# Nanobody substitutions at the DsrH interface

The target is the sulfur relay protein DsrH from Gammaproteobacteria.

Target sequence: MTLHTLNRAPSNAALLADCLRACSSGDTLLLIEDGAYCALAGQPIAWPIGVTVCALAADVAARGLDNRLASSIEQVDDAGFVQLCCEHARVISWY

Starting nanobody, numbered sequentially along the chain: EVQLVESGGGLVRAGGSLRLSCAASLRSSDLELLGWGWFRQDPGKEREFVAAITESGSGTSYPDSVKGRFTISKDNARNAVYLQMNNLKPEDTAVYYCAVIYRNLITGDMEKYWGQGTQVTVSS

Predicted starting complex, target first:
Amino acid sequence: MTLHTLNRAPSNAALLADCLRACSSGDTLLLIEDGAYCALAGQPIAWPIGVTVCALAADVAARGLDNRLASSIEQVDDAGFVQLCCEHARVISWY
Amino acid sequence: EVQLVESGGGLVRAGGSLRLSCAASLRSSDLELLGWGWFRQDPGKEREFVAAITESGSGTSYPDSVKGRFTISKDNARNAVYLQMNNLKPEDTAVYYCAVIYRNLITGDMEKYWGQGTQVTVSS
Repeated sequence: MTLHTLNRAPSNAALLADCLRACSSGDTLLLIEDGAYCALAGQPIAWPIGVTVCALAADVAARGLDNRLASSIEQVDDAGFVQLCCEHARVISWY
Repeated sequence: EVQLVESGGGLVRAGGSLRLSCAASLRSSDLELLGWGWFRQDPGKEREFVAAITESGSGTSYPDSVKGRFTISKDNARNAVYLQMNNLKPEDTAVYYCAVIYRNLITGDMEKYWGQGTQVTVSS
């Protein structure tokens, strides 16, 4: 199982597409920094089946996105980020 | 290369306490510490998350199974992490592993290192 981090806004469509294509069932995608904008409700993103998608709470808060996220996306705090890094066999950063 | 050494495991009666230690030998200034974790594993089962702590120490995470009984702490000067385990139960019997997470400042990649594990056995 792989943890993917994505730090670019959905306007970087090529990076987002590459990231989503690389995700496999059982993987986790953590949206960090400007990647938090991908988590907004109403974004036309088809998340891969079997992939857990979450957003880093500190980055959501820093951008004022609280209460504006898609209902399917949970928030993870910084300790949860450390936990995810430990739990997954690999970490791949998309930036 | 980073190497982790765990210690403090052993046999203890139910209700007892143990303190696990894990020290990392860091040889490169190109790694930025992100945090530490403790995990445990029974033979033939998946590894179970036990505790995590951020580099600053301000953020911690525990599953409900250990919350209130286990406490993770760190000493950045010693490059070490600790797990205080109180009110131990037979179901806490497992091999306990520490992990450390760094960001490589040259490549930008996350690098994870595991210890070899230390056995904790809780007898009834």

The structures here are computed rather than measured, and so are the binding outcomes, which rest on assessments of the predicted interfaces.

## Binder positions facing the target helix

With I101Y, the binder likely ranks far below the reference, which is the best design so far and at this point the starting nanobody. In CDR3, I101 rests against C85 and C86 of a target helix. The mutant cannot be placed reliably on the target, so its contacts are unknown, but a tyrosine ring may be too large for this spot.

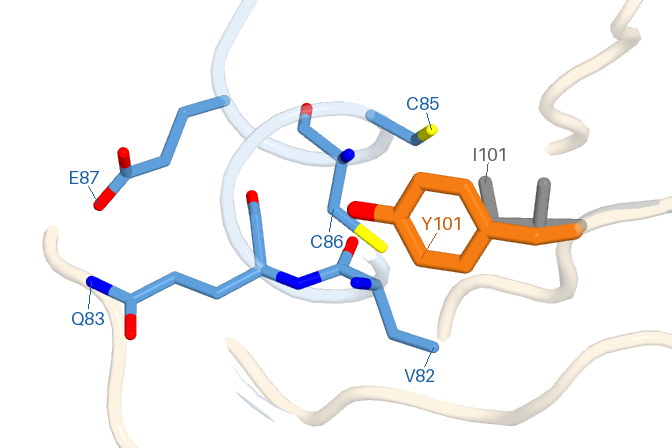
I101Y overlaid on the reference pose near target V82, C85 and C86, with the old side chain gray, the new one orange and target residues blue. Here and below, any dashes link polar atoms that lie close in one sampled model; the text counts only contacts that most of the models share.

The sequence containing G35F is predicted to bind the target much more loosely. G35 in CDR1 only grazes target V82, and the mutant has no dependable binding pose. A glycine with little contact can look like an empty site, yet its lack of a side chain may be what lets the helix approach.

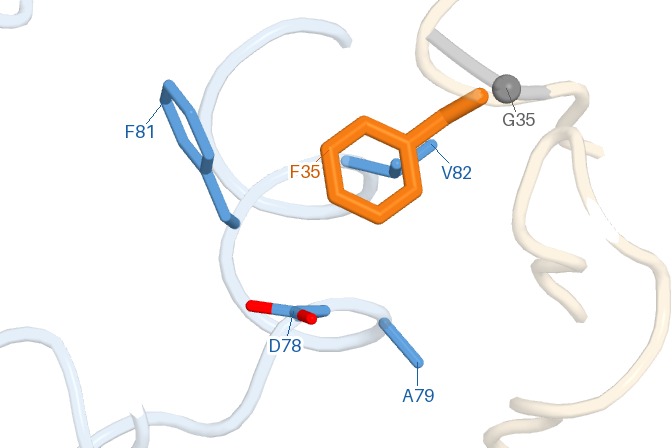
G35F overlaid on the reference pose near target D78, A79, F81 and V82.

With G37K, the modelled association with the target deteriorates sharply. G37, also in CDR1, makes marginal contact with target C86, and the lysine mutant has no well-defined placement. A long, charged side chain plausibly finds neither room nor a compensating charge beside that cysteine.

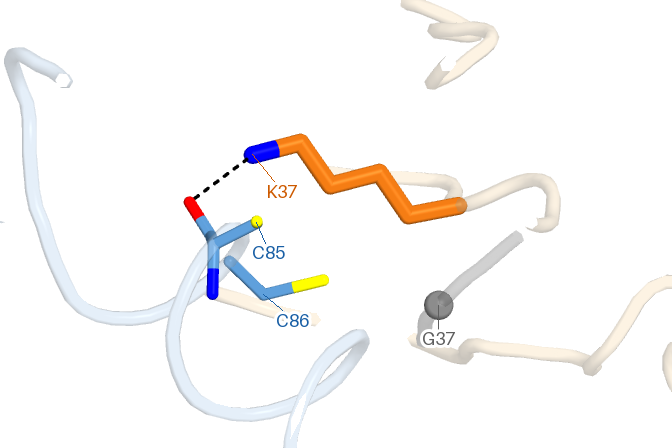
G37K with target C85 and C86.

The pair T54L+K112S weakens predicted affinity. In the reference, T54 in CDR2 lies against target D78 and A79, while K112 in CDR3 contacts target C86 and hydrogen-bonds to the backbone of C85, C86 and H88, where the helix ends. Serine is probably too short to keep those bonds, but the mutant's pose is uncertain and neither substitution is tested alone.

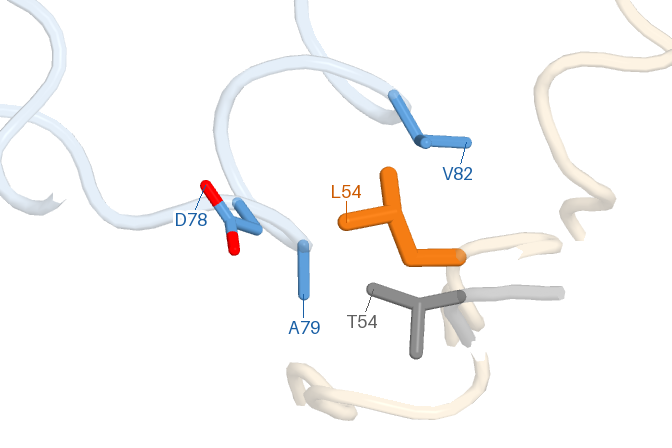
T54L with target D78, A79 and V82.

In the G35R mutant, the computed interaction is greatly weakened. The faint contact between the binder's glycine and target V82 gives way to a complex with no trustworthy geometry. Arginine and phenylalanine differ chemically but fare alike here, which suggests that their shared bulk is the problem.

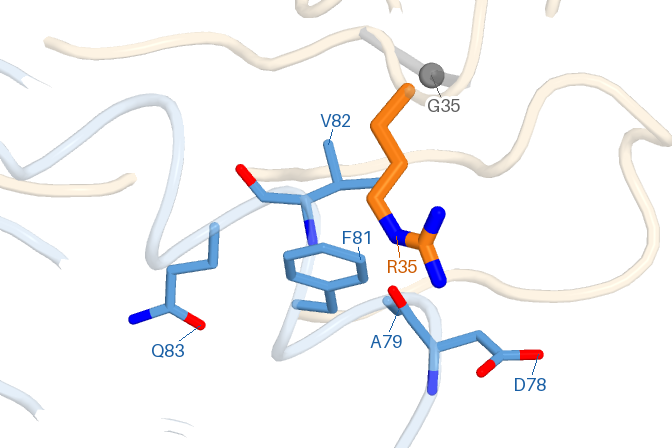
G35R overlaid on the reference pose near target D78, F81, V82 and Q83.

W36R on the binder lowers predicted binding relative to the reference. This CDR1 tryptophan just brushes target V82, and the mutant yields no reliable pose, so the contacts do not explain the loss. The tryptophan may instead support the nanobody's own structure.

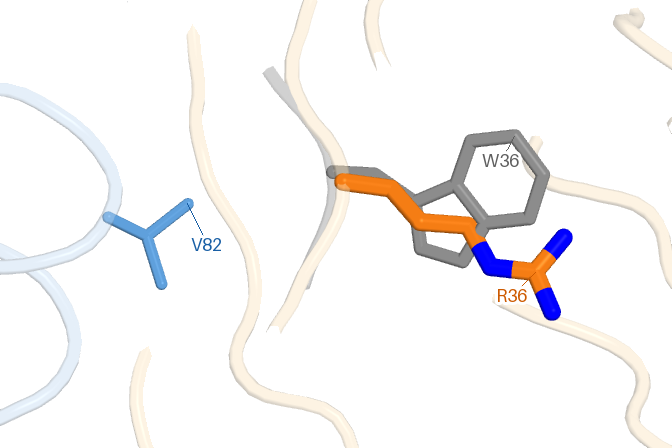
W36R with target V82.

## CDR2 and neighbouring sites along the helix

With G59Y, the binder likely ranks alongside the reference. G59 in CDR2 scarcely reaches target A79, whereas tyrosine spreads over target D77, D78 and A79. Binder T54 loses its contact with A79, which may offset the added surface. The position has room for a ring but shows no net benefit from it, and the starting sequence remains the reference.

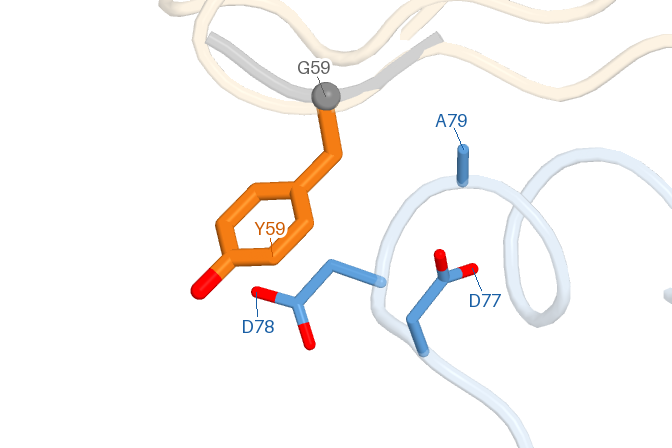
G59Y with target D77, D78 and A79.

The sequence containing T54R+I101R is expected to bind much more loosely. The original residues cover target D78 and A79 from CDR2 and target C85 and C86 from CDR3, and the mutant has no credible placement. The substitutions cannot be separated, although the result agrees with I101Y in suggesting little room at binder position 101.

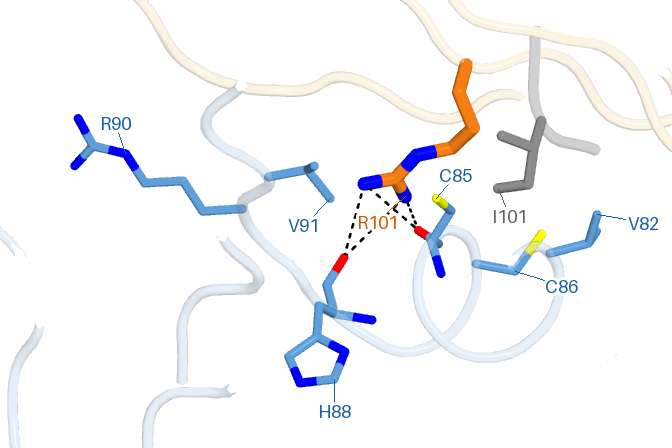
I101R with target V82, C85, C86 and V91.

With G35L+G37S, the predicted association deteriorates severely. The binder's glycines lightly touch target V82 and C86, respectively, and the mutant's pose is unresolved. Leucine again adds bulk at position 35 and could account for the whole loss, so whether position 37 tolerates serine remains open.

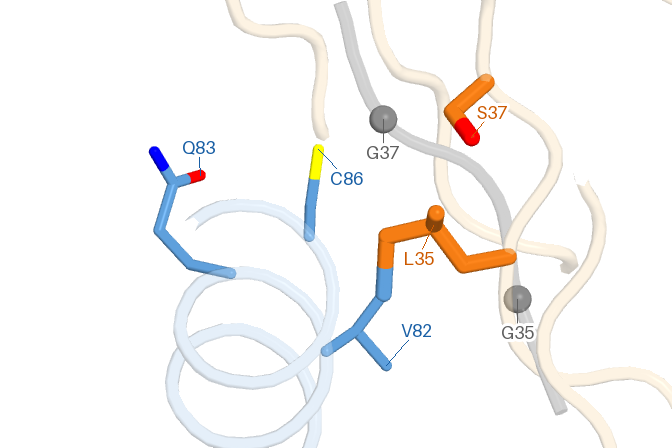
G35L+G37S with target V82, Q83 and C86.

G59S improves predicted affinity for the target. Where glycine hardly meets target A79, serine sits against it and forms a hydrogen bond to its backbone. Since the broader contact of tyrosine brings no gain, a small, well-placed polar group appears to matter more here than surface area. This mutant becomes the reference.

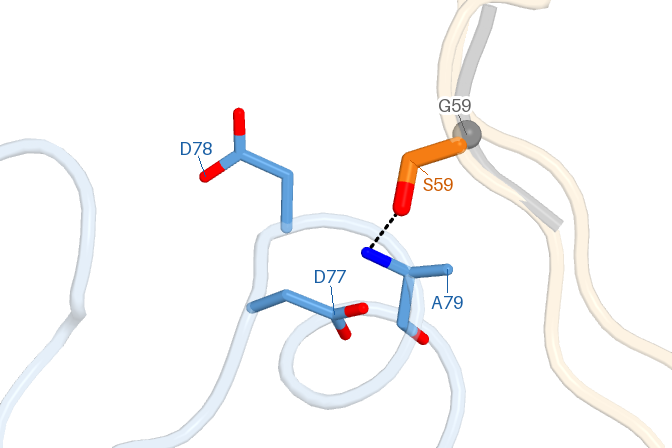
G59S with target D77, D78 and A79.

## CDR3 at the helix end and adjoining strand

In the K112Y mutant, the modelled interaction is weakened. Tyrosine contacts target V91 but gives up the lysine's hydrogen bonds to the backbone of target C85, C86 and H88. Binder R47 gains a bond to the H88 backbone, and binder D109 now touches and hydrogen-bonds to target Y95. However, binder F39 loses target C86 and E87, and binder S59 no longer nestles against target A79. The new contacts apparently fail to compensate for a poorer hold on the helix.

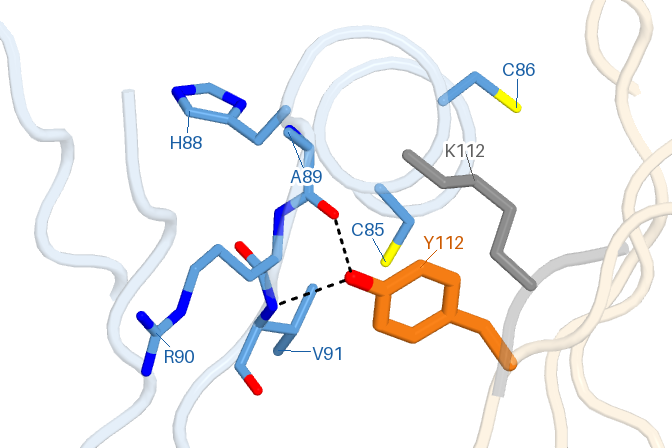
K112Y with target C85, C86, H88 and V91.

G108R+K112H on the binder raises predicted binding above the reference. G108 in CDR3 only skims target S93, whereas R108 bonds to that strand residue through its own backbone and lies against target Y95. H112 keeps the bonds to the target backbone at C85 and H88, drops the one at C86, and adds contact with target A89. Elsewhere, binder W114 meets target C86, and binder S61 loses its hydrogen bond to target Q83.

Histidine, like lysine, can donate to the carbonyls typically exposed at a helix end, so the pair may extend the interface while preserving that anchor. Neither substitution can be credited alone, and both enter the reference.

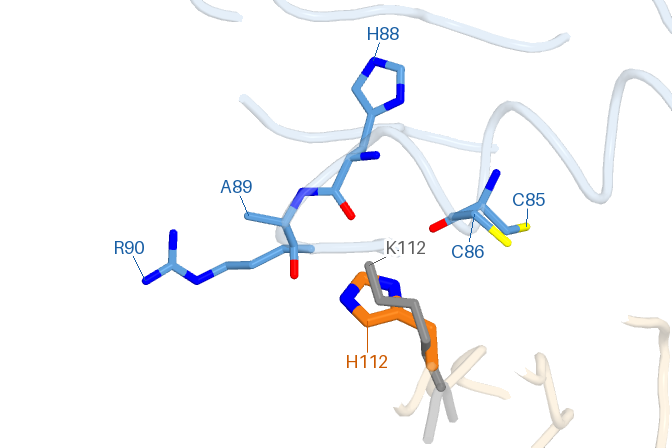
K112H with target C85, C86, H88 and A89.

With I101V, the binder likely ranks far above the reference. Valine, one carbon smaller than isoleucine, keeps contact with target C85 and releases C86. Binder D109 gains a hydrogen bond to the backbone of target S93, and binder A52 trades contact with target Q83 for A79. Together with the results for tyrosine and arginine, this suggests a tight site where a smaller hydrophobic residue lets the surrounding loops settle. I101V is carried forward.

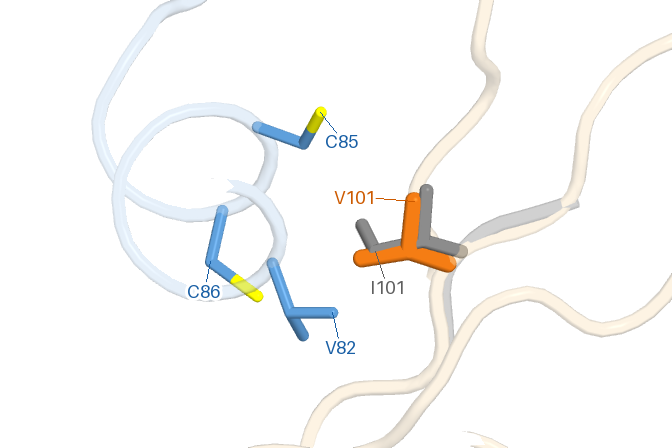
I101V with target V82, C85 and C86.

## CDR2 and CDR3 at the two ends of the interface

The sequence containing G57T is predicted to bind more loosely. Neither glycine nor threonine at this CDR2 position makes a consistent target contact, but nearby binder S59 loses both its close fit and its hydrogen bond with target A79. The effect is probably indirect: glycine allows backbone angles that branched threonine disfavors, and the loop may need them to position the serine.

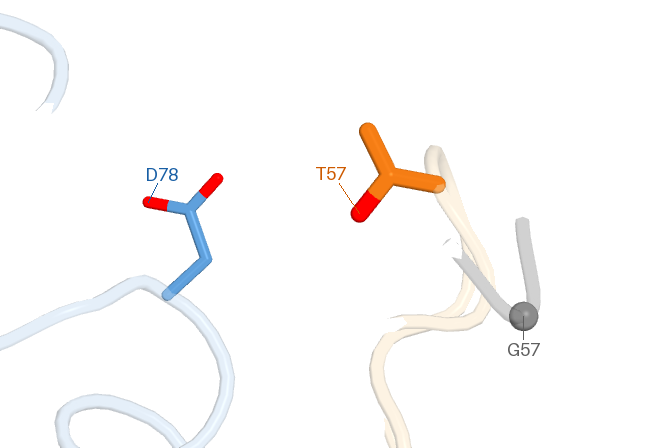
G57T near target D78, with the reference binder overlaid on the mutant's pose.

With H112L, the computed association deteriorates steeply. Histidine bonds to the backbone of target C85 and H88 and touches A89, while leucine offers only nonpolar contact with C86. Binder A52, D109 and M110 also lose their interactions with target A79, S93 and C85, respectively, although binder S61 recovers its bond to target Q83. As with tyrosine, the bonds from position 112 to the helix end disappear, supporting the inference that a suitably placed donor is needed.

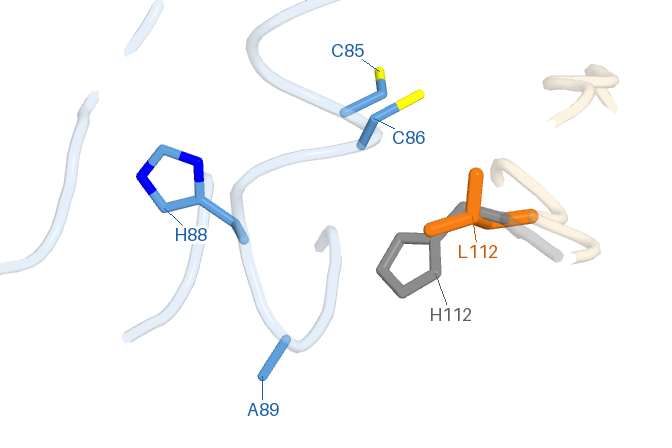
H112L with target C85, C86, H88 and A89.

M110I leaves predicted affinity about where it is. In CDR3, isoleucine covers target C85 and V91 just as methionine does. Binder A99 gains contact with target C86, while binder R108 and D109 lose their hydrogen bonds to target S93, changes that may roughly cancel. Either hydrophobic residue seems to suit the site, and the reference keeps methionine.

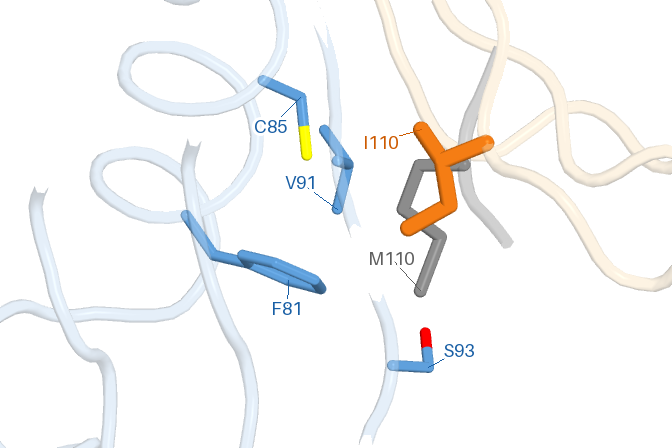
M110I with target F81, C85, V91 and S93.

In the S61R mutant, the predicted interaction is strengthened. Serine at this CDR2 position touches target A79 but, in the reference, lacks its original bond to target Q83. Arginine keeps the A79 contact and restores that hydrogen bond, probably because its long, flexible side chain reaches the glutamine more readily. This mutant becomes the reference.

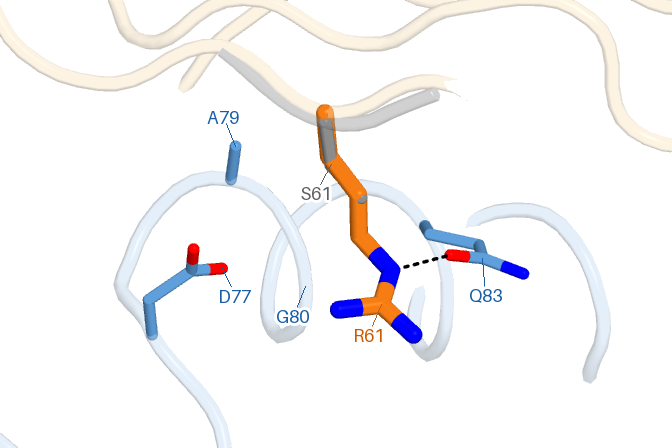
S61R with target D77, A79, G80 and Q83.

R108L+D109L on the binder reduces predicted binding relative to the reference. The original CDR3 residues both hydrogen-bond to target S93, and R108 also lies against target Y95. The leucines make only glancing contact, L108 with Y95 and L109 with target V91. Binder M110 loses target C85, while binder R61 gains a salt bridge with target D77. Weaker engagement of the strand is a plausible cause, though M110I loses the S93 bonds without a penalty, so the lost side-chain packing may also matter. The individual effects of the leucines are unknown.

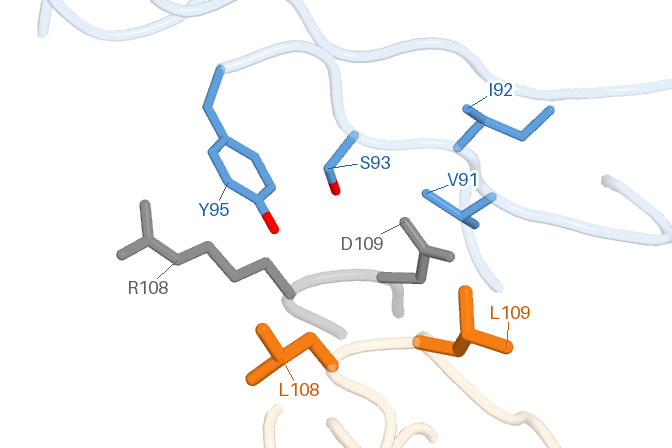
R108L+D109L with target V91, I92, S93 and Y95.

## The assembled interface

The best design overall carries G59S+S61R+I101V+G108R+K112H. It is predicted to bind far better than the starting nanobody, and its interface is modelled with confidence.

Final sequence: EVQLVESGGGLVRAGGSLRLSCAASLRSSDLELLGWGWFRQDPGKEREFVAAITESGSSTRYPDSVKGRFTISKDNARNAVYLQMNNLKPEDTAVYYCAVVYRNLITRDMEHYWGQGTQVTVSS

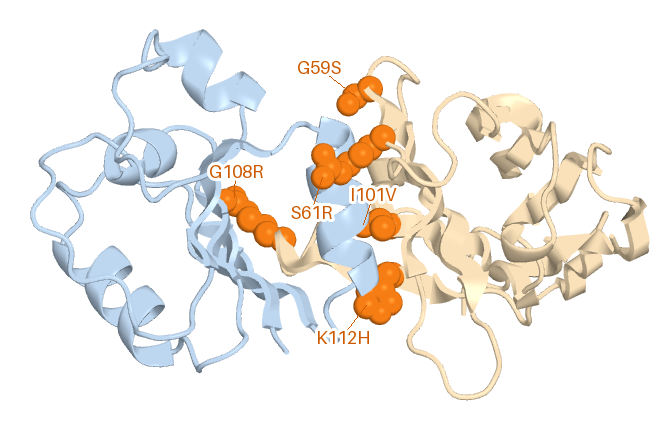
The whole final complex, with the target pale blue, the binder pale orange and side chains that differ from the start as orange spheres.

The predictions favor a binder that fits closely along the target helix from D78 to E87 and forms hydrogen bonds near both ends. At the start of the helix, binder position 59 benefits from a small polar residue, serine, that bonds to the backbone of target A79, and position 61 from a long donor, arginine, that reaches target Q83. At the far end, position 112 appears to need a donor to the target backbone at C85 and H88, as histidine or lysine provides.

Between these anchors, the models favor a small hydrophobic valine at binder position 101 against target C85, with methionine or isoleucine at 110 covering target C85 and V91. Binder L34, A52 and T54 and the framework aromatics F39, F49 and W114 complete the contact with the helix, although their individual contributions are untested. Binder R108 and D109 extend the interface to target S93 and Y95.

The predictions argue against large side chains at binder positions 35 and 101, lysine at 37, tyrosine or leucine at 112, and paired leucines at 108 and 109. They also favor keeping binder W36 and G57, which make little or no target contact but may maintain the shape of the binding surface.